# Reading an antibody interface on a DUF402 protein

Our target was a DUF402 domain-containing protein from Rhodobacterales, and the sequence may represent just one domain of it.

Target sequence: MSSMTDQLMAEQLAQHGTMQFAITAPTFRIKRPGARPLIFEGVELAMAMSFTPSLPNWYEVNLYRTSDQRFVVAVRLFFQSEAEQDQIRAWDFETLDQALEKLSQYDAGQDVRVSLDQADLSLPPAELAAMALELRARVDSARRHFASLLGEFFFELDTIKVPVPRGRA

The site spread across several strands, their neighboring loops and part of a helix, mixing charged side chains with hydrophobic ones. Facing it was an antibody Fv, numbered here sequentially along each chain.

Starting design: VH: QVQLQQSGGGLVQPGGSMKIFCAASGFISSDDDMDWVRQSPEKGLEWVAEIAPDEYSTETYYAESVKGRFTITRDDSKSRMSLQMNSLRAEDTGIYYCSGRIKFTSYWGQGTTVTVSS VL: DIQLTQTPLSLPVSLGDQASISCRSSQSLVSSVLMYRIHWYLQKPGQSPKLLIYKDLIRASGVPDRFSGSGSGTDFTLKISSVEAEDLGVYFCSQTYVGTTFGGGTKLEIK

Co-folded model of the target and the binder:
Amino acid sequence: MSSMTDQLMAEQLAQHGTMQFAITAPTFRIKRPGARPLIFEGVELAMAMSFTPSLPNWYEVNLYRTSDQRFVVAVRLFFQSEAEQDQIRAWDFETLDQALEKLSQYDAGQDVRVSLDQADLSLPPAELAAMALELRARVDSARRHFASLLGEFFFELDTIKVPVPRGRA
Amino acid sequence: QVQLQQSGGGLVQPGGSMKIFCAASGFISSDDDMDWVRQSPEKGLEWVAEIAPDEYSTETYYAESVKGRFTITRDDSKSRMSLQMNSLRAEDTGIYYCSGRIKFTSYWGQGTTVTVSS
Amino acid sequence: DIQLTQTPLSLPVSLGDQASISCRSSQSLVSSVLMYRIHWYLQKPGQSPKLLIYKDLIRASGVPDRFSGSGSGTDFTLKISSVEAEDLGVYFCSQTYVGTTFGGGTKLEIK
């Protein structure tokens, strides 16, 4: 995708967010475990969620434009089990391109929980190999899950249309 | 299992003040958001205020109809939330619920009636 | 402010019927974002409201699968595939996109 196409999308999304601010200006608060929450006035530009009732966990991806003309991205991982703590990551950027690049580089493999202790390392080599293969399968599944969601997210971004008045130029 | 028990309320004259309380039993974390929602026949359910704590700060939010008159606070020493209501008006009359949510489970108090009448 | 308009105000049904309750938002901006900010509650007589559907799609804990949410644009629907006596009461939609507001309610009652 060319940089000129990316710049046009950024301008359309920024204009859309500006119009929404003139009408409404909600405050968003994104809690991040172990870090200060991001608090800003703005508009949520796009969102996608991979929830189905059969999944043990799912992602939510959010994009915001702030009133002071920055962009915020959140990646949230939710769990069906109330015993597991949800994971929330969020970042702010000066440009839309930086925000979208962060999403494109996000590695969902980092979200796979692994518990290895010294007792596991004493297992026979065949059992250690099976554990490693299972871990790899789980990482690959998480990466595919998130990539599919990003595809939906970028499709939603592409379908955002603002009726553009002709004749200002 | 989380249960919310409310107290306070009653009759007050216009311009008066009142404080209502919401006490949690069980393991509501000090990090969980809590809300006040009121209900009247004329306006139905109306969100009033929210207290949104975390390990770094506590934020409060108010509906425009009550901003400047109502103050939500949390008292960790008594494991309860309160709503101080000043300059009460007839339109503040209703049943006040405290409410919270942990994932997919909502918790609501039993309701406290506030009547603002001469 | 986002206004939510529910229809109908009263919905008489027979047990076993399918029921549909509508919620329409006054705001027409980014509709996919608004969808995930729509929630549904049930208030039974003499009780506090209880969450039924979160983010238009997610059933709250203990809610049977006969309840489902759907919608697009500014129009959202709660469906009950086969009404049971325990489902009677007043249903509210709410939005949390710009502040928090509630619909006016829909009373589900026996014919």

Every structure here was computed rather than measured, so each effect on binding is a prediction. A script chose the edits, and each mutant was built from and compared with the current lead, initially the starting design. I'll mark antibody residues as heavy or light; the others belong to the target.

## Light CDR3 and the CDR2 loops

We began with light valine 98 to aspartate. The valine had rested against target Pro26. The modelled interaction got much weaker, and the mutant could not be placed reliably. There were no trustworthy new contacts to inspect, but a negative charge may have been costly beside that nonpolar ring.

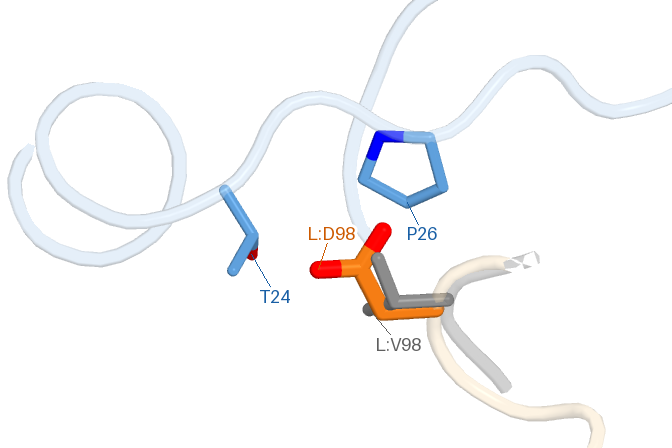
Light valine 98 to aspartate, overlaid on the earlier pose, with the old side chain gray, the new one orange, and target Thr24 and Pro26 blue. In every panel, a dashed line is a polar contact in that particular model; some don't hold up in repeat predictions, and the text doesn't count them.

Next came heavy tyrosine 56 to valine, together with light lysine 55 to serine. The tyrosine had lain along target Gly34 through Pro37, hydrogen-bonding to the Gly34 backbone; the lysine had touched Met49 and formed a salt bridge with Glu60. The pair was predicted to destabilize the complex severely, leaving its geometry uncertain. Both replacements were shorter and plausibly lost those contacts, though we couldn't divide the blame.

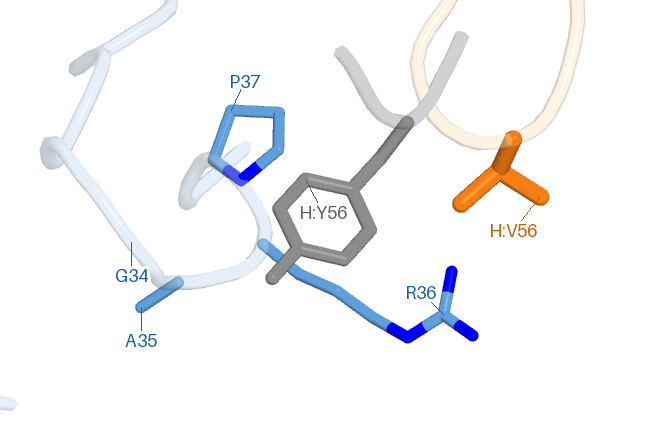
Heavy tyrosine 56 to valine, overlaid on the earlier pose beside target Gly34 through Pro37.

Another mutant combined heavy aspartate 54 to glutamate with light leucine 57 to methionine. The aspartate had paired with target Arg29 and touched Pro37, while the leucine only grazed Met49 and Phe51. The modelled interaction became far weaker, with no dependable pose. Perhaps the longer acid fitted poorly against Arg29, but the methionine could also have been responsible.

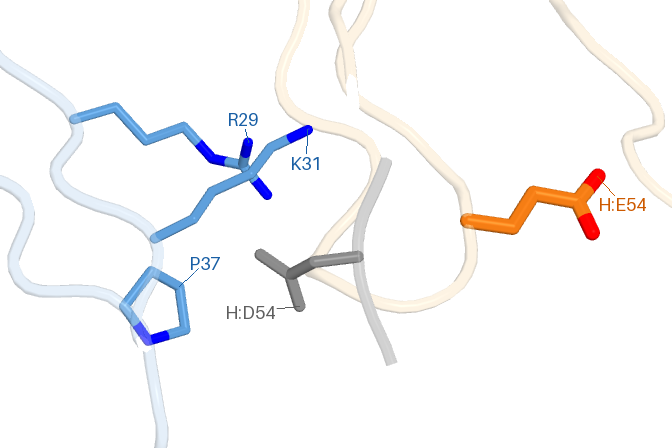
Heavy aspartate 54 to glutamate, overlaid on the earlier pose near target Arg29, Lys31 and Pro37.

## Heavy CDR3 and CDR2

We then came to heavy lysine 103 to alanine. This CDR3 lysine had formed a salt bridge with target Asp86, leaned on Glu82, and hydrogen-bonded to the backbones of Phe79 and Glu84. The edit was predicted to destabilize the complex. Alanine merely brushed Asp86, and the distant salt bridge from heavy Asp54 to Arg29 also disappeared. That acidic loop apparently suited a long, positive side chain.

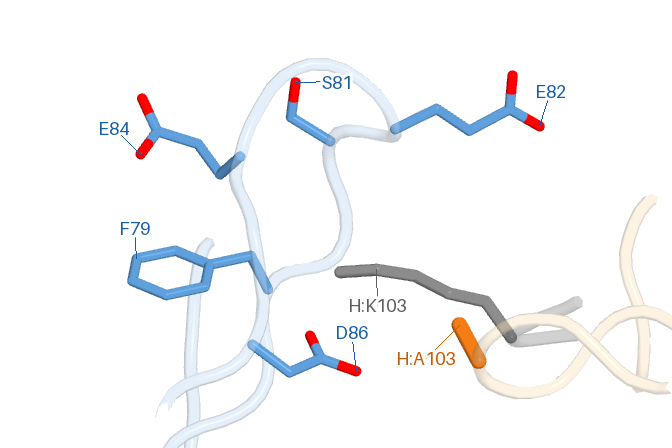
Heavy lysine 103 to alanine, near target Phe79, Glu82, Glu84 and Asp86.

Heavy tyrosine 56 to alanine revisited the ring lying along target Gly34 through Pro37, now as a single edit. The modelled interaction got weaker. Alanine made no lasting contact, and neighboring heavy-chain residues lost interactions with Arg29 and Lys31. The broad ring probably helped seat the whole CDR2 loop, which neither alanine nor the earlier valine would do well.

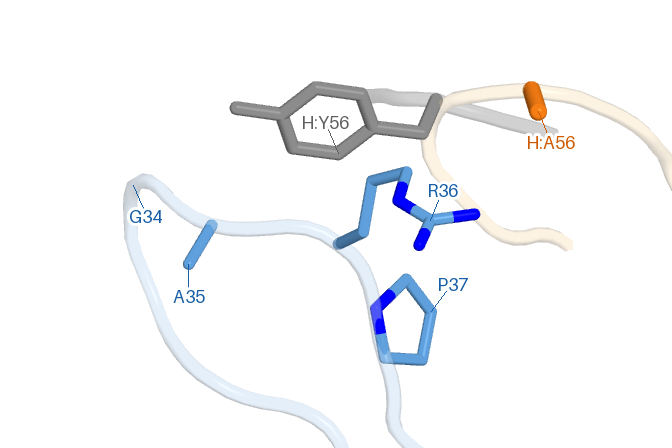
Heavy tyrosine 56 to alanine, beside target Gly34 through Pro37.

Back in CDR3, the edit was heavy isoleucine 102 to arginine. The isoleucine had no persistent contact with the target. Here the modelled interaction grew stronger, and this mutant became the current lead. The arginine made no persistent contact either, so the contacts didn't explain the gain.

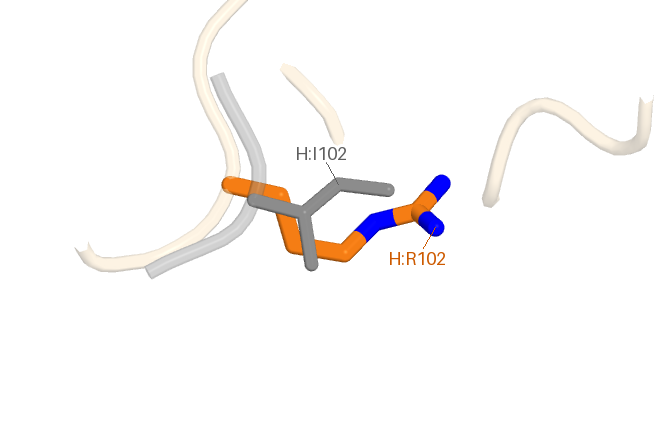
Heavy isoleucine 102 to arginine, with no target residue near enough to be drawn.

## The strands around target Glu44 and Arg29

In light CDR1 we had light arginine 37 to tyrosine. In the current lead, that arginine formed salt bridges with target Glu44 and Glu60. The edit was predicted to stabilize the complex and was carried forward. Tyrosine lay against Glu44 and hydrogen-bonded to it, while the pose shifted, bringing light Tyr97 against Pro26 and Phe28 and light Val98 against Pro26. The better seating of light CDR3 may have outweighed the lost charge pairing.

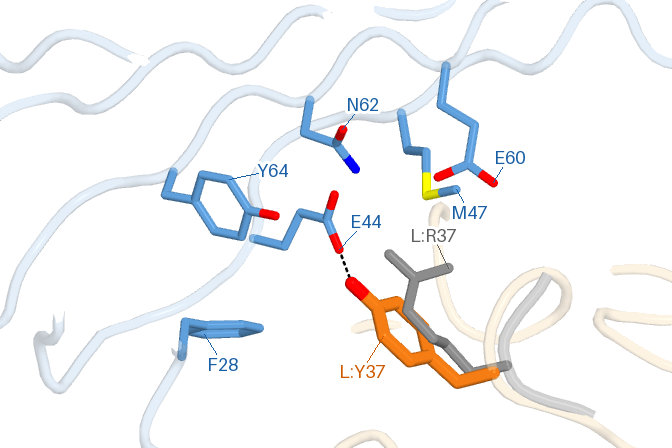
Light arginine 37 to tyrosine, among target Phe28, Glu44, Met47 and Glu60.

Nearby, light valine 33 to leucine enlarged a side chain that sat against target Glu44 and Ala46. The modelled interaction weakened. Leucine kept those partners and reached Met47, but light Lys55 lost touch with Met49, and light Tyr97 with Pro26. The extra bulk probably nudged its neighbors out of place.

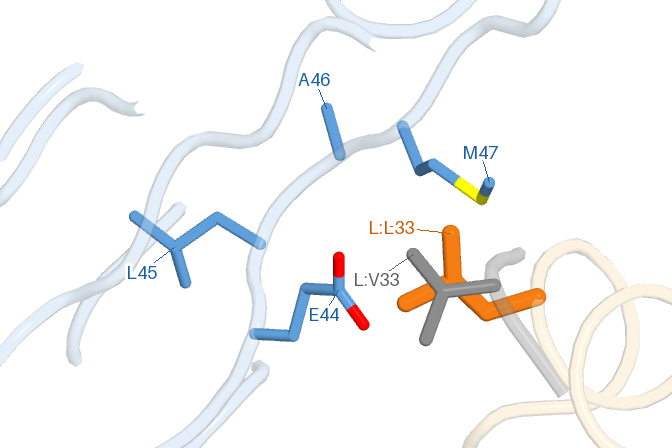
Light valine 33 to leucine, against target Glu44 through Met47.

The following mutant paired heavy aspartate 54 to tyrosine with light tyrosine 97 to asparagine. The aspartate had bridged to target Arg29 and touched Pro37; the tyrosine had covered Pro26, Phe28 and Glu44, hydrogen-bonding to the Glu44 backbone. Together, the edits were predicted to destabilize the complex. The pose moved, heavy Tyr54 met Arg29, Lys31 and Pro37 without a salt bridge, and light Asn97 only skimmed Phe28 and Glu44. Losing either the charge pair or the aromatic cover could have accounted for it.

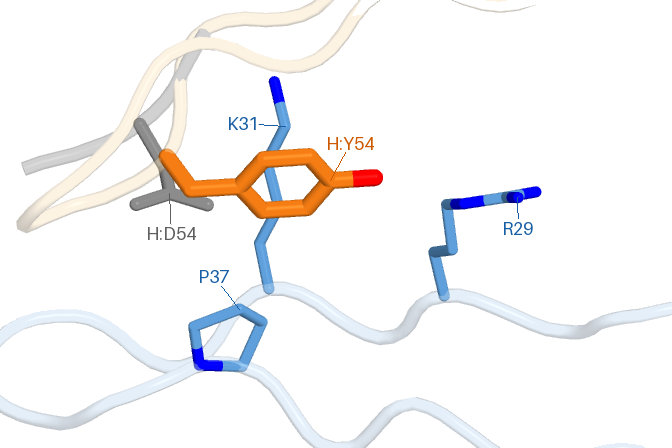
Heavy aspartate 54 to tyrosine, beside target Arg29, Lys31 and Pro37.

## The helix and the stretch from Thr24 to Lys31

Light serine 32 to arginine altered a CDR1 residue that touched target Ile160. The modelled interaction was essentially unchanged, so the current lead stayed. Arginine kept that contact and added hydrogen bonds to Thr159 and the Glu156 backbone. Those bonds may have only repaid the cost of ordering a flexible side chain.

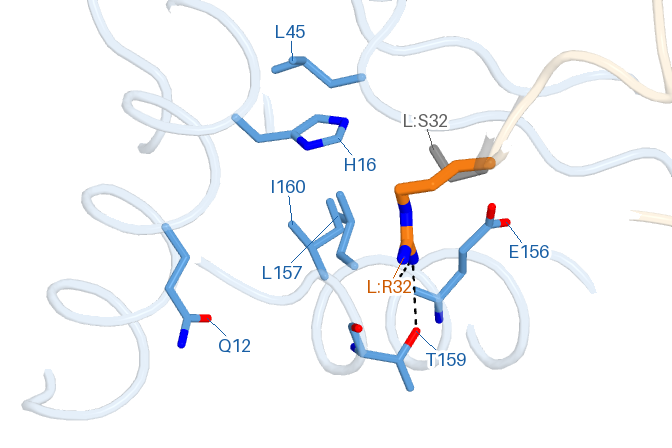
Light serine 32 to arginine, near target Glu156, Thr159 and Ile160.

With heavy alanine 52 to aspartate, the original CDR2 residue had a backbone hydrogen bond to target Arg29. Predicted stability stayed about level, and the edit wasn't kept. Aspartate retained the bond and formed salt bridges with Arg29 and Lys31, but heavy Asp33 lost its own bridge to Arg29. The acids seemed to be competing for the same partner.

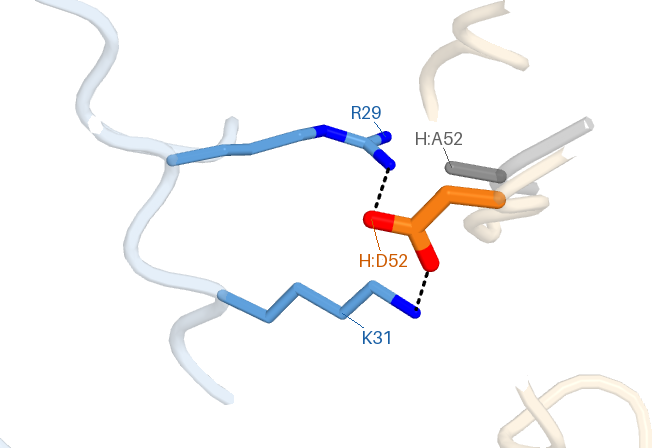
Heavy alanine 52 to aspartate, facing target Arg29 and Lys31.

Light valine 98 to asparagine returned us to the contact with target Pro26. The modelled interaction held steady, and the current lead remained. Asparagine still touched the proline and added a hydrogen bond to the Thr24 backbone. This suggested that aspartate's trouble had been charge rather than polarity, although that edit was made in an earlier design.

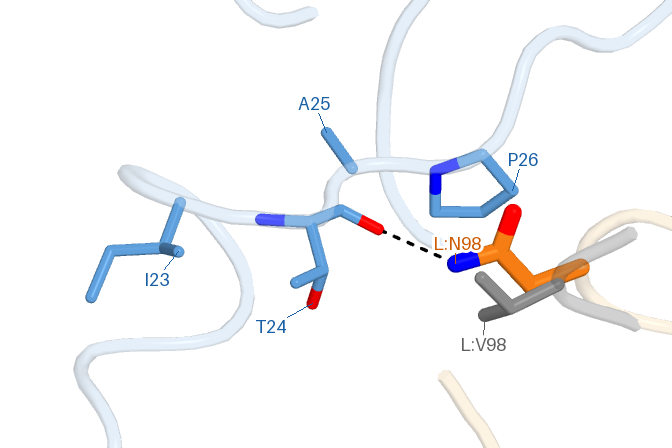
Light valine 98 to asparagine, beside target Thr24 and Pro26.

## The Glu82 loop and the light-chain contacts

We next saw heavy threonine 105 to arginine, combined with light serine 31 to glycine. The CDR3 threonine had hydrogen-bonded to target Glu82, while the CDR1 serine had no regular partner. The modelled interaction got stronger, and both edits entered the current lead. Arginine lay along Glu82, formed a salt bridge with it and hydrogen-bonded to the Gln80 backbone; glycine just brushed Glu156 and Ile160. Heavy Lys103 also gained contact with Trp58 and Phe78, and light Val30 with Leu45. Charge pairing and a more pliable light loop were both plausible causes, and neither edit was tested alone.

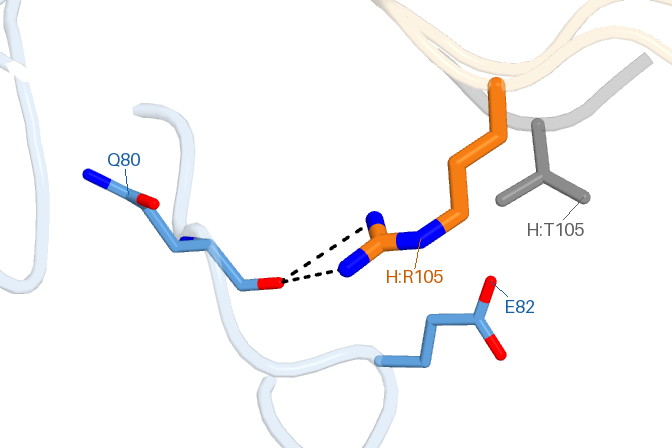
Heavy threonine 105 to arginine, near target Gln80 and Glu82.

On that background came light serine 32 to arginine with light valine 98 to asparagine. The serine now hydrogen-bonded to target Glu156 through both backbone and side chain, and the valine still touched Pro26. The pair was predicted to leave stability much as it was, and wasn't adopted. Arginine kept only the backbone bond, and asparagine kept the proline contact. Both positions appeared to tolerate these replacements without profiting.

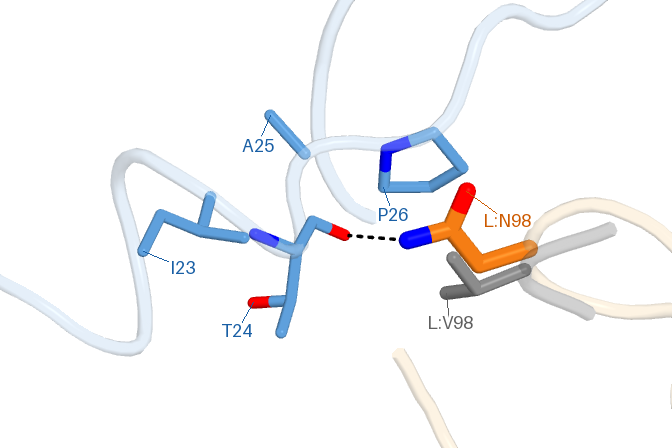
Light valine 98 to asparagine in the double mutant, alongside target Ile23 through Pro26.

Light valine 98 to asparagine was then tried alone, again replacing the valine against target Pro26. There was no appreciable change in the modelled interaction, and the current lead stood. Asparagine touched Pro26 and bonded to the Thr24 backbone, a bond that probably just replaced one with water.

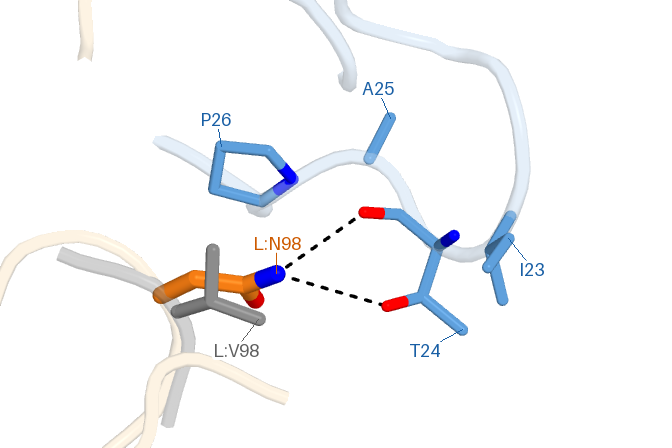
Light valine 98 to asparagine as a single edit, near target Thr24 and Pro26.

## What this target wants

The best design overall carried heavy Arg102 and Arg105 with light Gly31 and Tyr37. Its modelled interaction was far stronger than the starting design's, and its interface was predicted with confidence.

Final design: VH: QVQLQQSGGGLVQPGGSMKIFCAASGFISSDDDMDWVRQSPEKGLEWVAEIAPDEYSTETYYAESVKGRFTITRDDSKSRMSLQMNSLRAEDTGIYYCSGRRKFRSYWGQGTTVTVSS VL: DIQLTQTPLSLPVSLGDQASISCRSSQSLVGSVLMYYIHWYLQKPGQSPKLLIYKDLIRASGVPDRFSGSGSGTDFTLKISSVEAEDLGVYFCSQTYVGTTFGGGTKLEIK

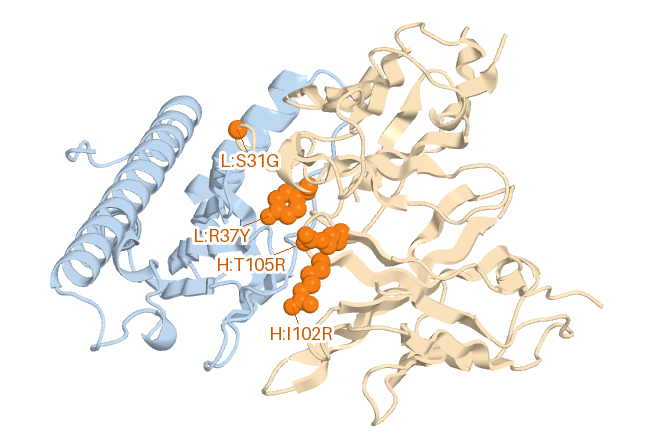
The whole final complex, with the target pale blue, the antibody pale orange, and side chains that differ from the start as orange spheres.

In the heavy chain, the predictions favored long, positive CDR3 side chains: Lys103 toward target Asp86 and, with credit shared with light Gly31, Arg105 toward Glu82. They also favored heavy Arg102, for no visible reason. Heavy Phe104, never varied, supplied an aromatic contact with Phe51 and Trp58. Across the site, heavy Asp33 and Asp54 met Lys31 and Arg29, where another acid added nothing, and the loop around Pro37 preferred the broad ring of heavy Tyr56.

In the light chain, the predictions favored tyrosine over arginine at 37, facing target Glu44, a compact valine at 33, and an uncharged valine or asparagine at 98, beside Pro26. Light Tyr97, light Lys55 and heavy Asp54 looked worth preserving, though each was changed only alongside another edit.

What the predictions discouraged was shortening heavy Tyr56 or Lys103, enlarging light Val33, and putting a negative charge at light 98. An added hydrogen bond or salt bridge was not enough by itself, so each should be judged by what happens to the contacts around it.